Antibody Fv variants against an Lrp/AsnC family transcriptional regulator

The target is an Lrp/AsnC family transcriptional regulator from Actinomycetes.

Target sequence: MITGYRAIVDPAKLGLGITAHIRLRTSHAQLEQALALASRTPDITAIRRVTGEDCLLCDVHCSDARRLETIIDSLARFGPVTTALVLHDYSARALTPAPE

Starting Fv, with its heavy chain (HC) and light chain (LC) each numbered sequentially: VH: QVQLVQSGAEVKKPGASVKVSCKAFGYTLTNSSIHWVRQAPGQGLEWVGWINPEYGNSRYAQKFQGRVTMTRDTSISTAYMELSRLRSDDTAVYYCARLSKTENIYFDSWGQGTMVTVSS VL: DIQMTQSPSSVSASVGDRVTIACQASQYIDNQLNWYQQRPGKAPQLLIYAASNLQSGVPSRFSGSGSGTDFTLTINSLQPEDFATYYCQQDYESPFTFGGGTKLEIK

The two are predicted to dock like this:
Amino acid sequence: MITGYRAIVDPAKLGLGITAHIRLRTSHAQLEQALALASRTPDITAIRRVTGEDCLLCDVHCSDARRLETIIDSLARFGPVTTALVLHDYSARALTPAPE
Amino acid sequence: QVQLVQSGAEVKKPGASVKVSCKAFGYTLTNSSIHWVRQAPGQGLEWVGWINPEYGNSRYAQKFQGRVTMTRDTSISTAYMELSRLRSDDTAVYYCARLSKTENIYFDSWGQGTMVTVSS
Amino acid sequence: DIQMTQSPSSVSASVGDRVTIACQASQYIDNQLNWYQQRPGKAPQLLIYAASNLQSGVPSRFSGSGSGTDFTLTINSLQPEDFATYYCQQDYESPFTFGGGTKLEIK
Repeated sequence: MITGYRAIVDPAKLGLGITAHIRLRTSHAQLEQALALASRTPDITAIRRVTGEDCLLCDVHCSDARRLETIIDSLARFGPVTTALVLHDYSARALTPAPE
Repeated sequence: QVQLVQSGAEVKKPGASVKVSCKAFGYTLTNSSIHWVRQAPGQGLEWVGWINPEYGNSRYAQKFQGRVTMTRDTSISTAYMELSRLRSDDTAVYYCARLSKTENIYFDSWGQGTMVTVSS
Repeated sequence: DIQMTQSPSSVSASVGDRVTIACQASQYIDNQLNWYQQRPGKAPQLLIYAASNLQSGVPSRFSGSGSGTDFTLTINSLQPEDFATYYCQQDYESPFTFGGGTKLEIK
């Protein structure tokens, strides 16, 4: 079932020259606040709650390194942050249905 | 009730260090970040930095970077701010404040303040 | 850093007056602005969060408005306990800066 369509847009054409992935480790007590901040941060385009040591994974598209630092510092109030700057994006593949 | 109780007033000479304590009552210290805000006599409020007591990580305003250290001891529910190489313009009341536990972000509890006087 | 500019720096007013205090951010902060009241010798106390939401226990004569960069605090029908200093504060990005304050004095 197709749930929608959207264009694939080069973020640099929108003035968003920085792509990064942020991993935020946070406590159960601070998770709701962290999620609320991440959800209202326009540069954060995807948020995933994950198992293991990392509680939230955030996809970031922002204008420059100073803006990225601001986002990192804002989230760090809720726990340790690890950031991976994306150097190249090797295209996503199409979905393959499960066997049977 | 939530309460933050700070250490008493301090008088220091230029070049010395001061360590202000902030003891939390009525909640678990590690549930929220602790922010430090100062106010020089007759002046406005100035944000110094925060510590997350759960993990011990912190961030400081640029003007204090290299001179301020924020720590905590969770076993006694206490946060600390240490300011070194004191100057006369560091004379101020230093407040600790708790970040709200709701999704709205503001300082919902403040300590009574600690006067730090730096004079030769 | 986001600079917060309050005006006026002081205002003299009488009980029963209406007072408006302005706060301007140096860049866009959406509605992430808080207002605090500070009485002499006391720590600040929250009045309004998210630009316009009244904190529990705060009298309805206080109201806030604005978004983006321009914000106002309005006090209708001043009471004697309202003579204090008022601060705006942004929580959009670190460092979480305050306005310079507005001292409200009895005329």

All structures and binding outcomes described here are computational predictions, and none has been measured.

Design 1. The change HC I105F replaces a CDR-H3 isoleucine that only grazes target R40, R77 and F78. The variant is predicted to bind better than the starting Fv and becomes the working design. The phenylalanine rests against target Q33, L37, R40 and F78. Its larger ring probably fills a partly nonpolar space between helical segments that the branched isoleucine reaches poorly.

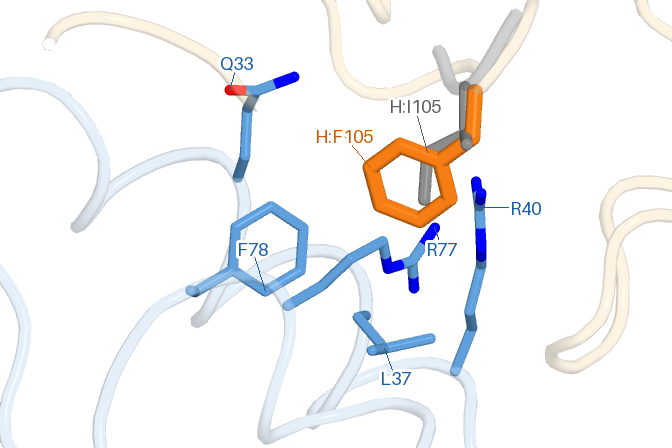
HC I105F near target Q33, L37, R40, R77 and F78, with the old side chain in gray, the new one in orange and target residues in blue. Only one of the repeated predictions is pictured each time, with dashes for its possible hydrogen bonds; a bond that most other predictions lack is treated as absent in the text.

Design 2. HC S33Y puts a tyrosine in CDR-H1, where the serine lightly touches target R77. Predicted binding is far worse than for the working design, and the serine stays. The complex cannot be modelled reliably, so the new contacts are unknown. A plausible reason is that the space beside target R77 is too small for an aromatic ring.

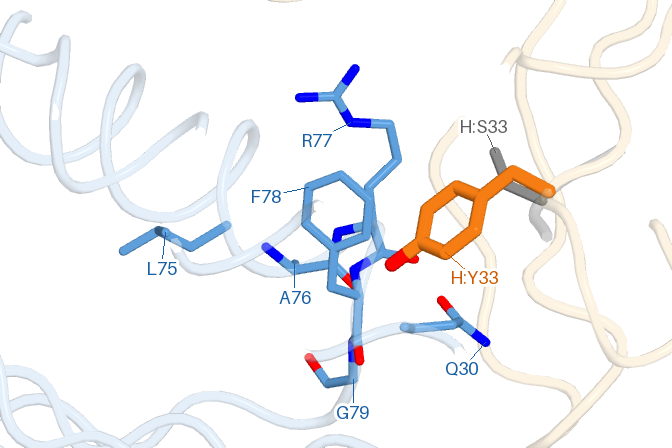
HC S33Y overlaid on the working design's pose, near target Q30, A76, R77 and F78.

Design 3. HC N52Y replaces a CDR-H2 asparagine that hydrogen-bonds to target Q30 and to the backbone of target R77. This design is expected to be a much weaker binder and is set aside. It has no dependable binding geometry, but tyrosine is probably too long to reproduce the bonds of the compact amide.

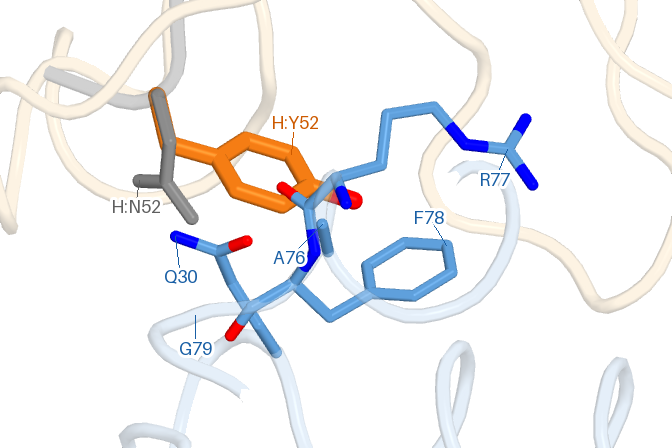
HC N52Y overlaid on the working design's pose, near target Q30, R77 and F78.

Design 4. HC S32D adds a negative charge in CDR-H1, at a serine in marginal contact with target Q30 and Q33. The variant is predicted to bind far worse, and the change is dropped. Its placement on the target is uncertain. Neither glutamine offers a countercharge, so partly burying a carboxylate here may be costly or may distort the loop.

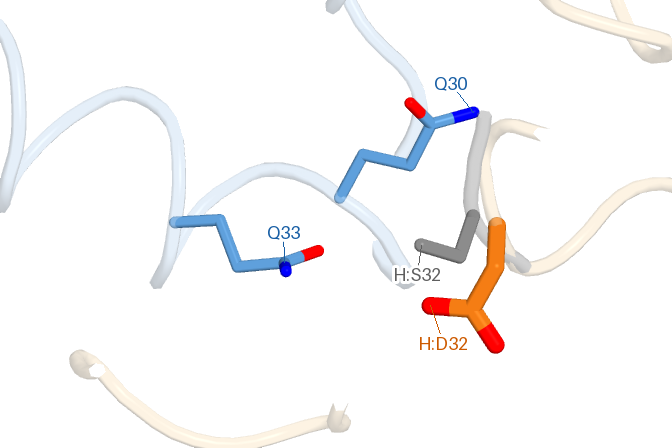
HC S32D with target Q30 and Q33.

Design 5. HC N52K substitutes lysine for the asparagine that links target Q30 and the R77 backbone. A much weaker binder is expected, so the asparagine remains. No trustworthy complex emerges. Lysine is longer than asparagine and cannot accept a hydrogen bond with its charged side chain, which likely leaves it unable to serve the same partners.

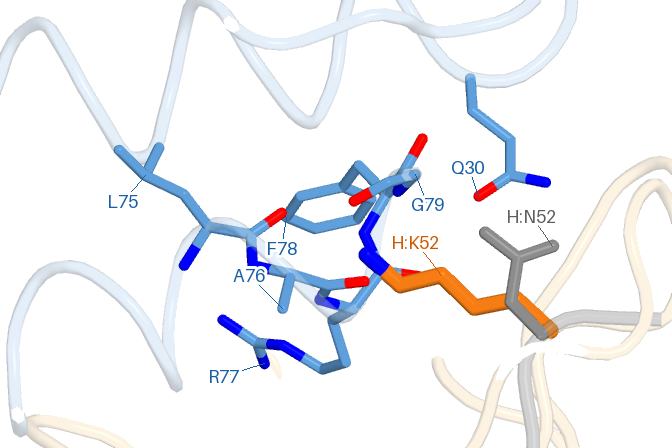
HC N52K superimposed on the working design's pose, near target Q30, A76, R77 and G79.

Design 6. HC N52D + LC D91E turns the asparagine bonded to target Q30 and R77 into an acid, and lengthens a CDR-L3 aspartate that forms a salt bridge with target R40. The pair is predicted to bind far worse, and neither change is kept. The contacts cannot be assigned with confidence. Aspartate keeps the shape of asparagine but lacks its donor group, while glutamate may misplace the LC charge. Either could be responsible.

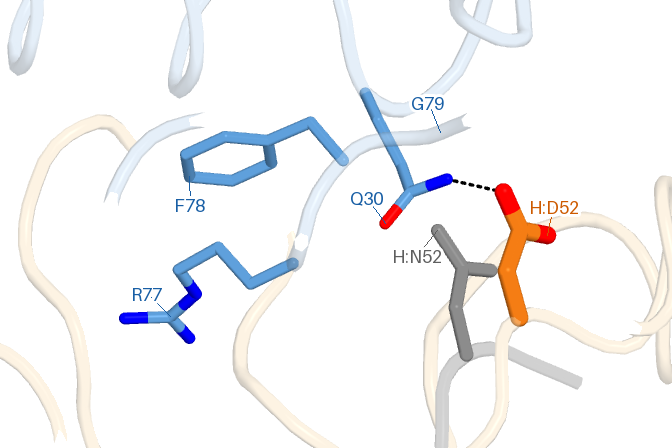
HC N52D with target Q30, R77, F78 and G79.

Design 7. LC S94T adds a methyl group to a CDR-L3 serine that lies against target S74 and makes a backbone hydrogen bond to it. Predicted binding is about the same, and the working design keeps serine. The threonine only skims target D73, S74 and R77, which suggests that close contact with S74 contributes little.

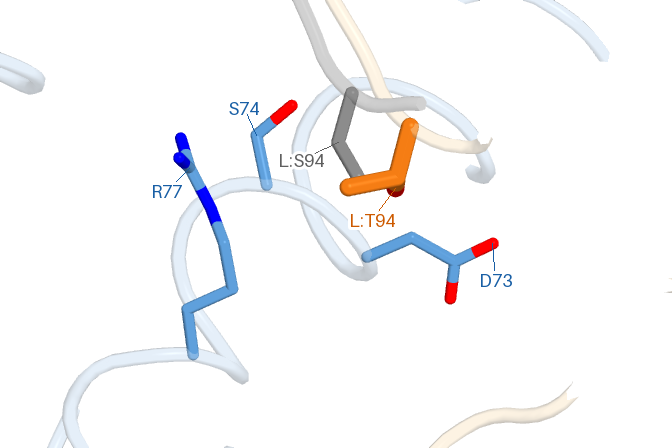
LC S94T with target D73, S74 and R77.

Design 8. HC S32D + HC S33K places opposite charges at neighbouring serines, the first lightly touching target Q30 and Q33 and the second target R77. The design is expected to be a far weaker binder and is not carried forward. Its bound arrangement is unresolved. HC S32D is already strongly unfavourable alone in design 4, so the lysine's own effect is unclear, beyond its failure to compensate.

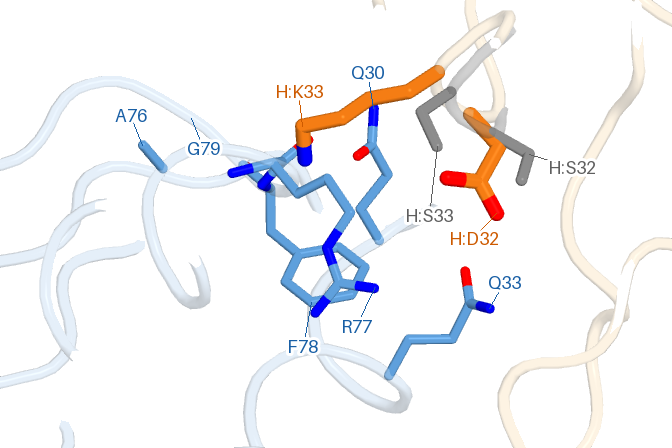
HC S32D + HC S33K overlaid on the working design's pose, near target Q30, Q33, R77 and F78.

Design 9. HC W50K + LC Q32E replaces a CDR-H2 tryptophan lying against target A76 and R77, and a CDR-L1 glutamine lying against target R40. The variant is predicted to bind much worse, and both changes are discarded. The Fv has no reliable position on the target. Trading a broad ring for a positive charge beside target R77 is a likely cost, although the two changes are not tested separately.

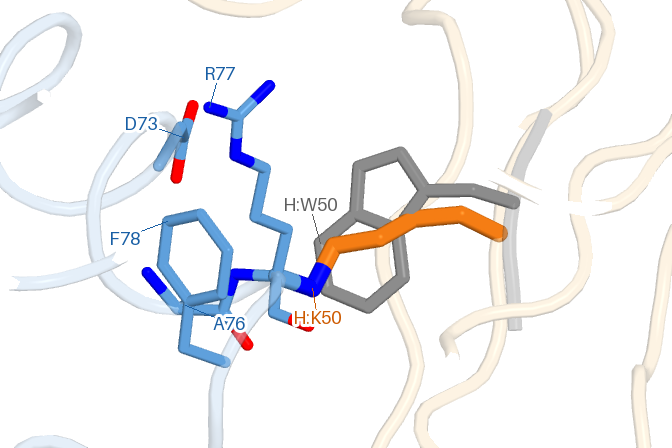
HC W50K with target D73, A76, R77 and F78.

Design 10. HC Y55R + LC Q32S alters a CDR-H2 tyrosine and shortens the glutamine beside target R40. The tyrosine covers target loop residues R25, T26, G79 and P80 and hydrogen-bonds to the S27 backbone. A far weaker binder is predicted, and the working design stands. With no dependable structure, the cause is uncertain. Arginine may fit the loops poorly and repel target R25, and serine may fall short of target R40.

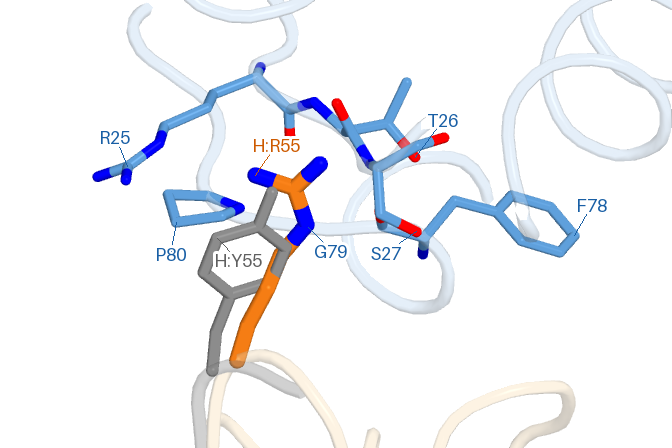
HC Y55R superimposed on the working design's pose, near target R25, T26, S27, G79 and P80.

Design 11. LC E93Y replaces a CDR-L3 glutamate that forms a salt bridge with target R67 and touches target T70. This design is predicted to bind worse, so the glutamate is retained. The tyrosine contacts target T41, R67 and T70 and hydrogen-bonds to R67. The wider contact apparently does not make up for the lost charge pair.

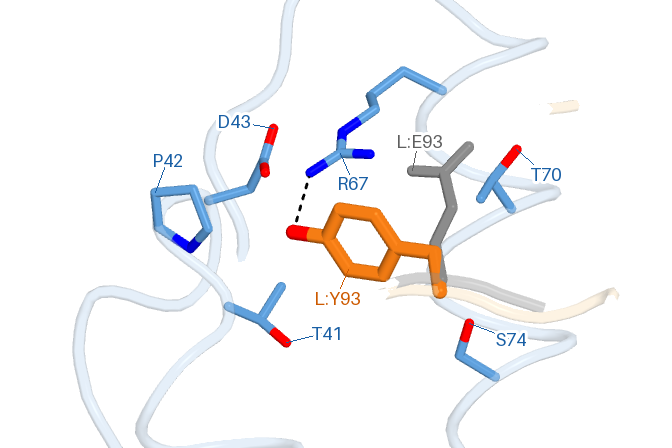
LC E93Y with target T41, R67 and T70.

Design 12. HC N31D + LC F96H changes a CDR-H1 asparagine resting on target A29 and a CDR-L3 phenylalanine resting on target R77. The combination is expected to be a stronger binder, and both changes enter the working design. HC D31 still touches target A29, while LC H96 now hydrogen-bonds to target R77. A polar ring that can accept a bond from arginine may explain the gain, but neither change is isolated and the added negative charge could also contribute.

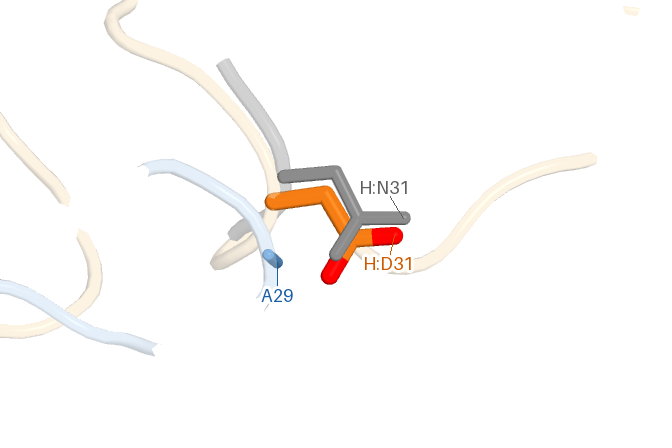
HC N31D with target A29.

Design 13. HC N57F replaces a CDR-H2 asparagine that hydrogen-bonds to the backbone of target A76. Predicted binding is far worse, and the change is not kept. The phenylalanine lies against target P80 instead. Its ring cannot make the hydrogen bond, and the nonpolar contact seems a poor substitute.

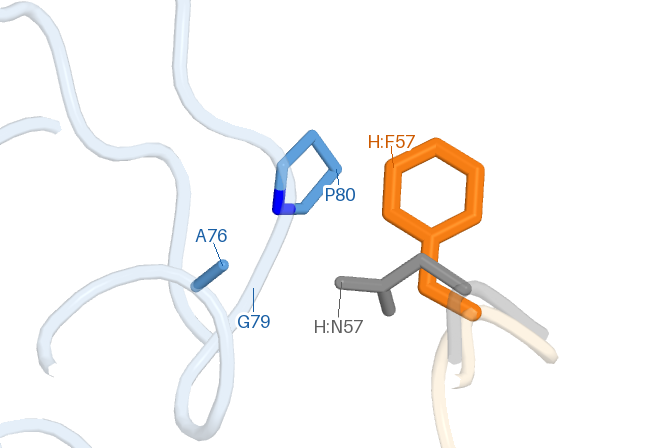
HC N57F with target A76, G79 and P80.

Design 14. HC T102G removes the side chain of a CDR-H3 threonine that makes a backbone hydrogen bond to target Q33. The variant is predicted to bind better and becomes the working design. Glycine preserves that bond. Elsewhere, LC D91 gains a salt bridge with target R77, and LC S94 loses its backbone bond to target S74. The freer glycine backbone may let the loop and the adjacent LC settle more favourably.

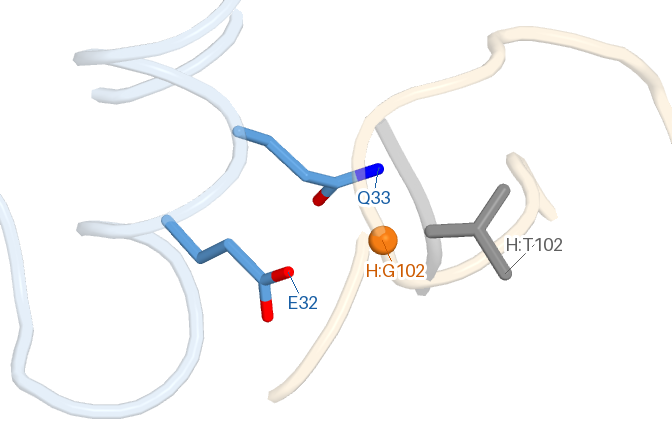
HC T102G with target E32 and Q33.

Design 15. HC F105W enlarges the ring that sits against target Q33, L37, R40 and F78. A much weaker binder is expected, and phenylalanine stays. Tryptophan touches the same residues, but nearby contacts disappear: HC L99 leaves target F78, HC G102 loses its bond to target Q33, and LC Q32 no longer lies against target R40. The indole is probably too large for the space and pushes its neighbours away.

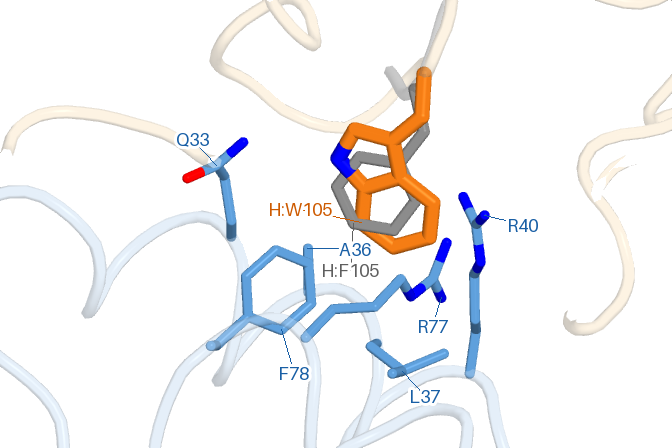
HC F105W with target Q33, A36, L37, R40 and F78.

Design 16. HC N52W puts tryptophan in place of the asparagine bonded to target Q30 and the R77 backbone. The design is predicted to bind far worse and is set aside. As with the other replacements here, no reliable complex is obtained. The position appears to need both the small size and the hydrogen-bonding pattern of asparagine.

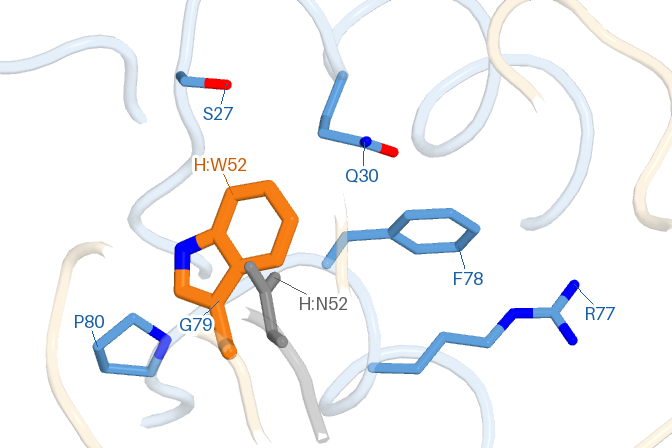
HC N52W with target S27, Q30, R77 and G79.

Design 17. HC L99W + HC S100T enlarges two CDR-H3 residues, a leucine in contact with target R77 and F78 and a serine with a backbone hydrogen bond to target Q33. The pair is expected to bind much more weakly, and neither change is adopted. The tryptophan touches target R77 but not F78, and the threonine only brushes target Q33. HC G102 and HC E103 lose their backbone bonds to target Q33 and R40, respectively, while LC D91 trades its salt bridge with target R77 for a salt bridge and backbone bond to target R40. Added bulk at either position may displace the loop.

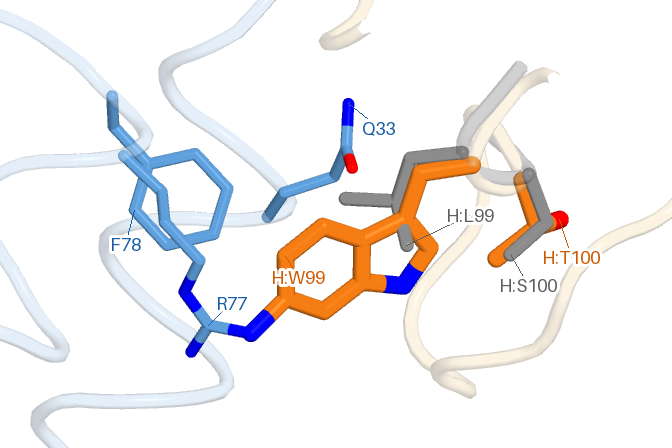
HC L99W + HC S100T with target Q33, R77 and F78.

Design 18. HC F105M exchanges the ring against target Q33, L37, R40 and F78 for a flexible nonpolar chain. Predicted binding is essentially unchanged, and the working design retains phenylalanine. Methionine contacts only target Q33 and F78, and HC E103 loses its backbone bond to target R40. Gains on the LC may offset this: LC S94 touches target D73 and regains its backbone bond to target S74, and LC H96 settles against target R77.

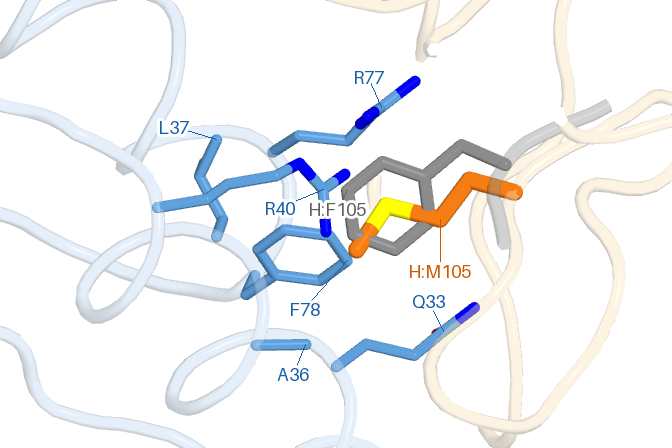
HC F105M with target Q33, L37, R40 and F78.

The best design overall is design 14, which carries HC N31D + HC T102G + HC I105F + LC F96H. It is predicted to bind far better than the starting Fv, and its interface is modelled with confidence.

Final sequence: VH: QVQLVQSGAEVKKPGASVKVSCKAFGYTLTDSSIHWVRQAPGQGLEWVGWINPEYGNSRYAQKFQGRVTMTRDTSISTAYMELSRLRSDDTAVYYCARLSKGENFYFDSWGQGTMVTVSS VL: DIQMTQSPSSVSASVGDRVTIACQASQYIDNQLNWYQQRPGKAPQLLIYAASNLQSGVPSRFSGSGSGTDFTLTINSLQPEDFATYYCQQDYESPHTFGGGTKLEIK

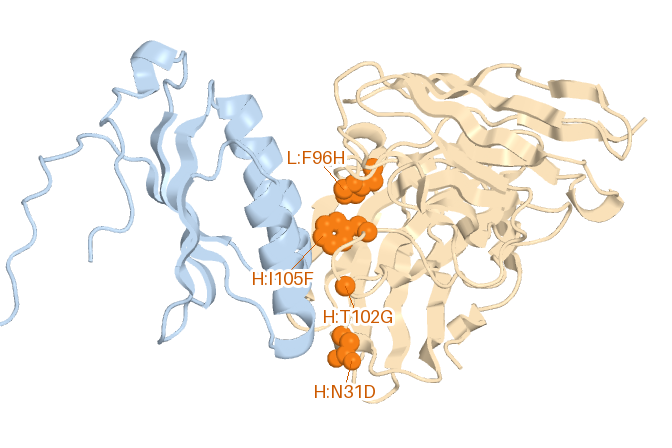
The whole final complex, with the target in pale blue, the Fv in pale orange and the side chains that differ from the start as orange spheres.

Against this target, the predictions favor a binder that surrounds target R77 and F78 with closely fitted side chains. HC W50 and HC L99 supply nonpolar surface there, while LC D91 and LC H96 give the arginine a countercharge and a hydrogen-bond partner. HC position 105 is best served by phenylalanine or methionine, with isoleucine apparently reaching too little of the site and tryptophan crowding it. Glycine at HC position 102 suits a CDR-H3 that holds target Q33 and R40 through backbone bonds.

Around this centre, the predictions favor asparagine at HC positions 52 and 57, where it bonds to the target backbone, and an acid at LC position 93 facing target R67. They also support keeping HC Y55 over the target loops, although the evidence for it, as for HC W50, HC L99, LC D91 and LC H96, comes from paired changes. LC position 94 tolerates serine or threonine. The changes to avoid are a negative charge at HC position 32, a large side chain at HC position 33, added bulk across HC positions 99 and 100, and aromatic rings in place of the CDR-H2 asparagines or LC E93.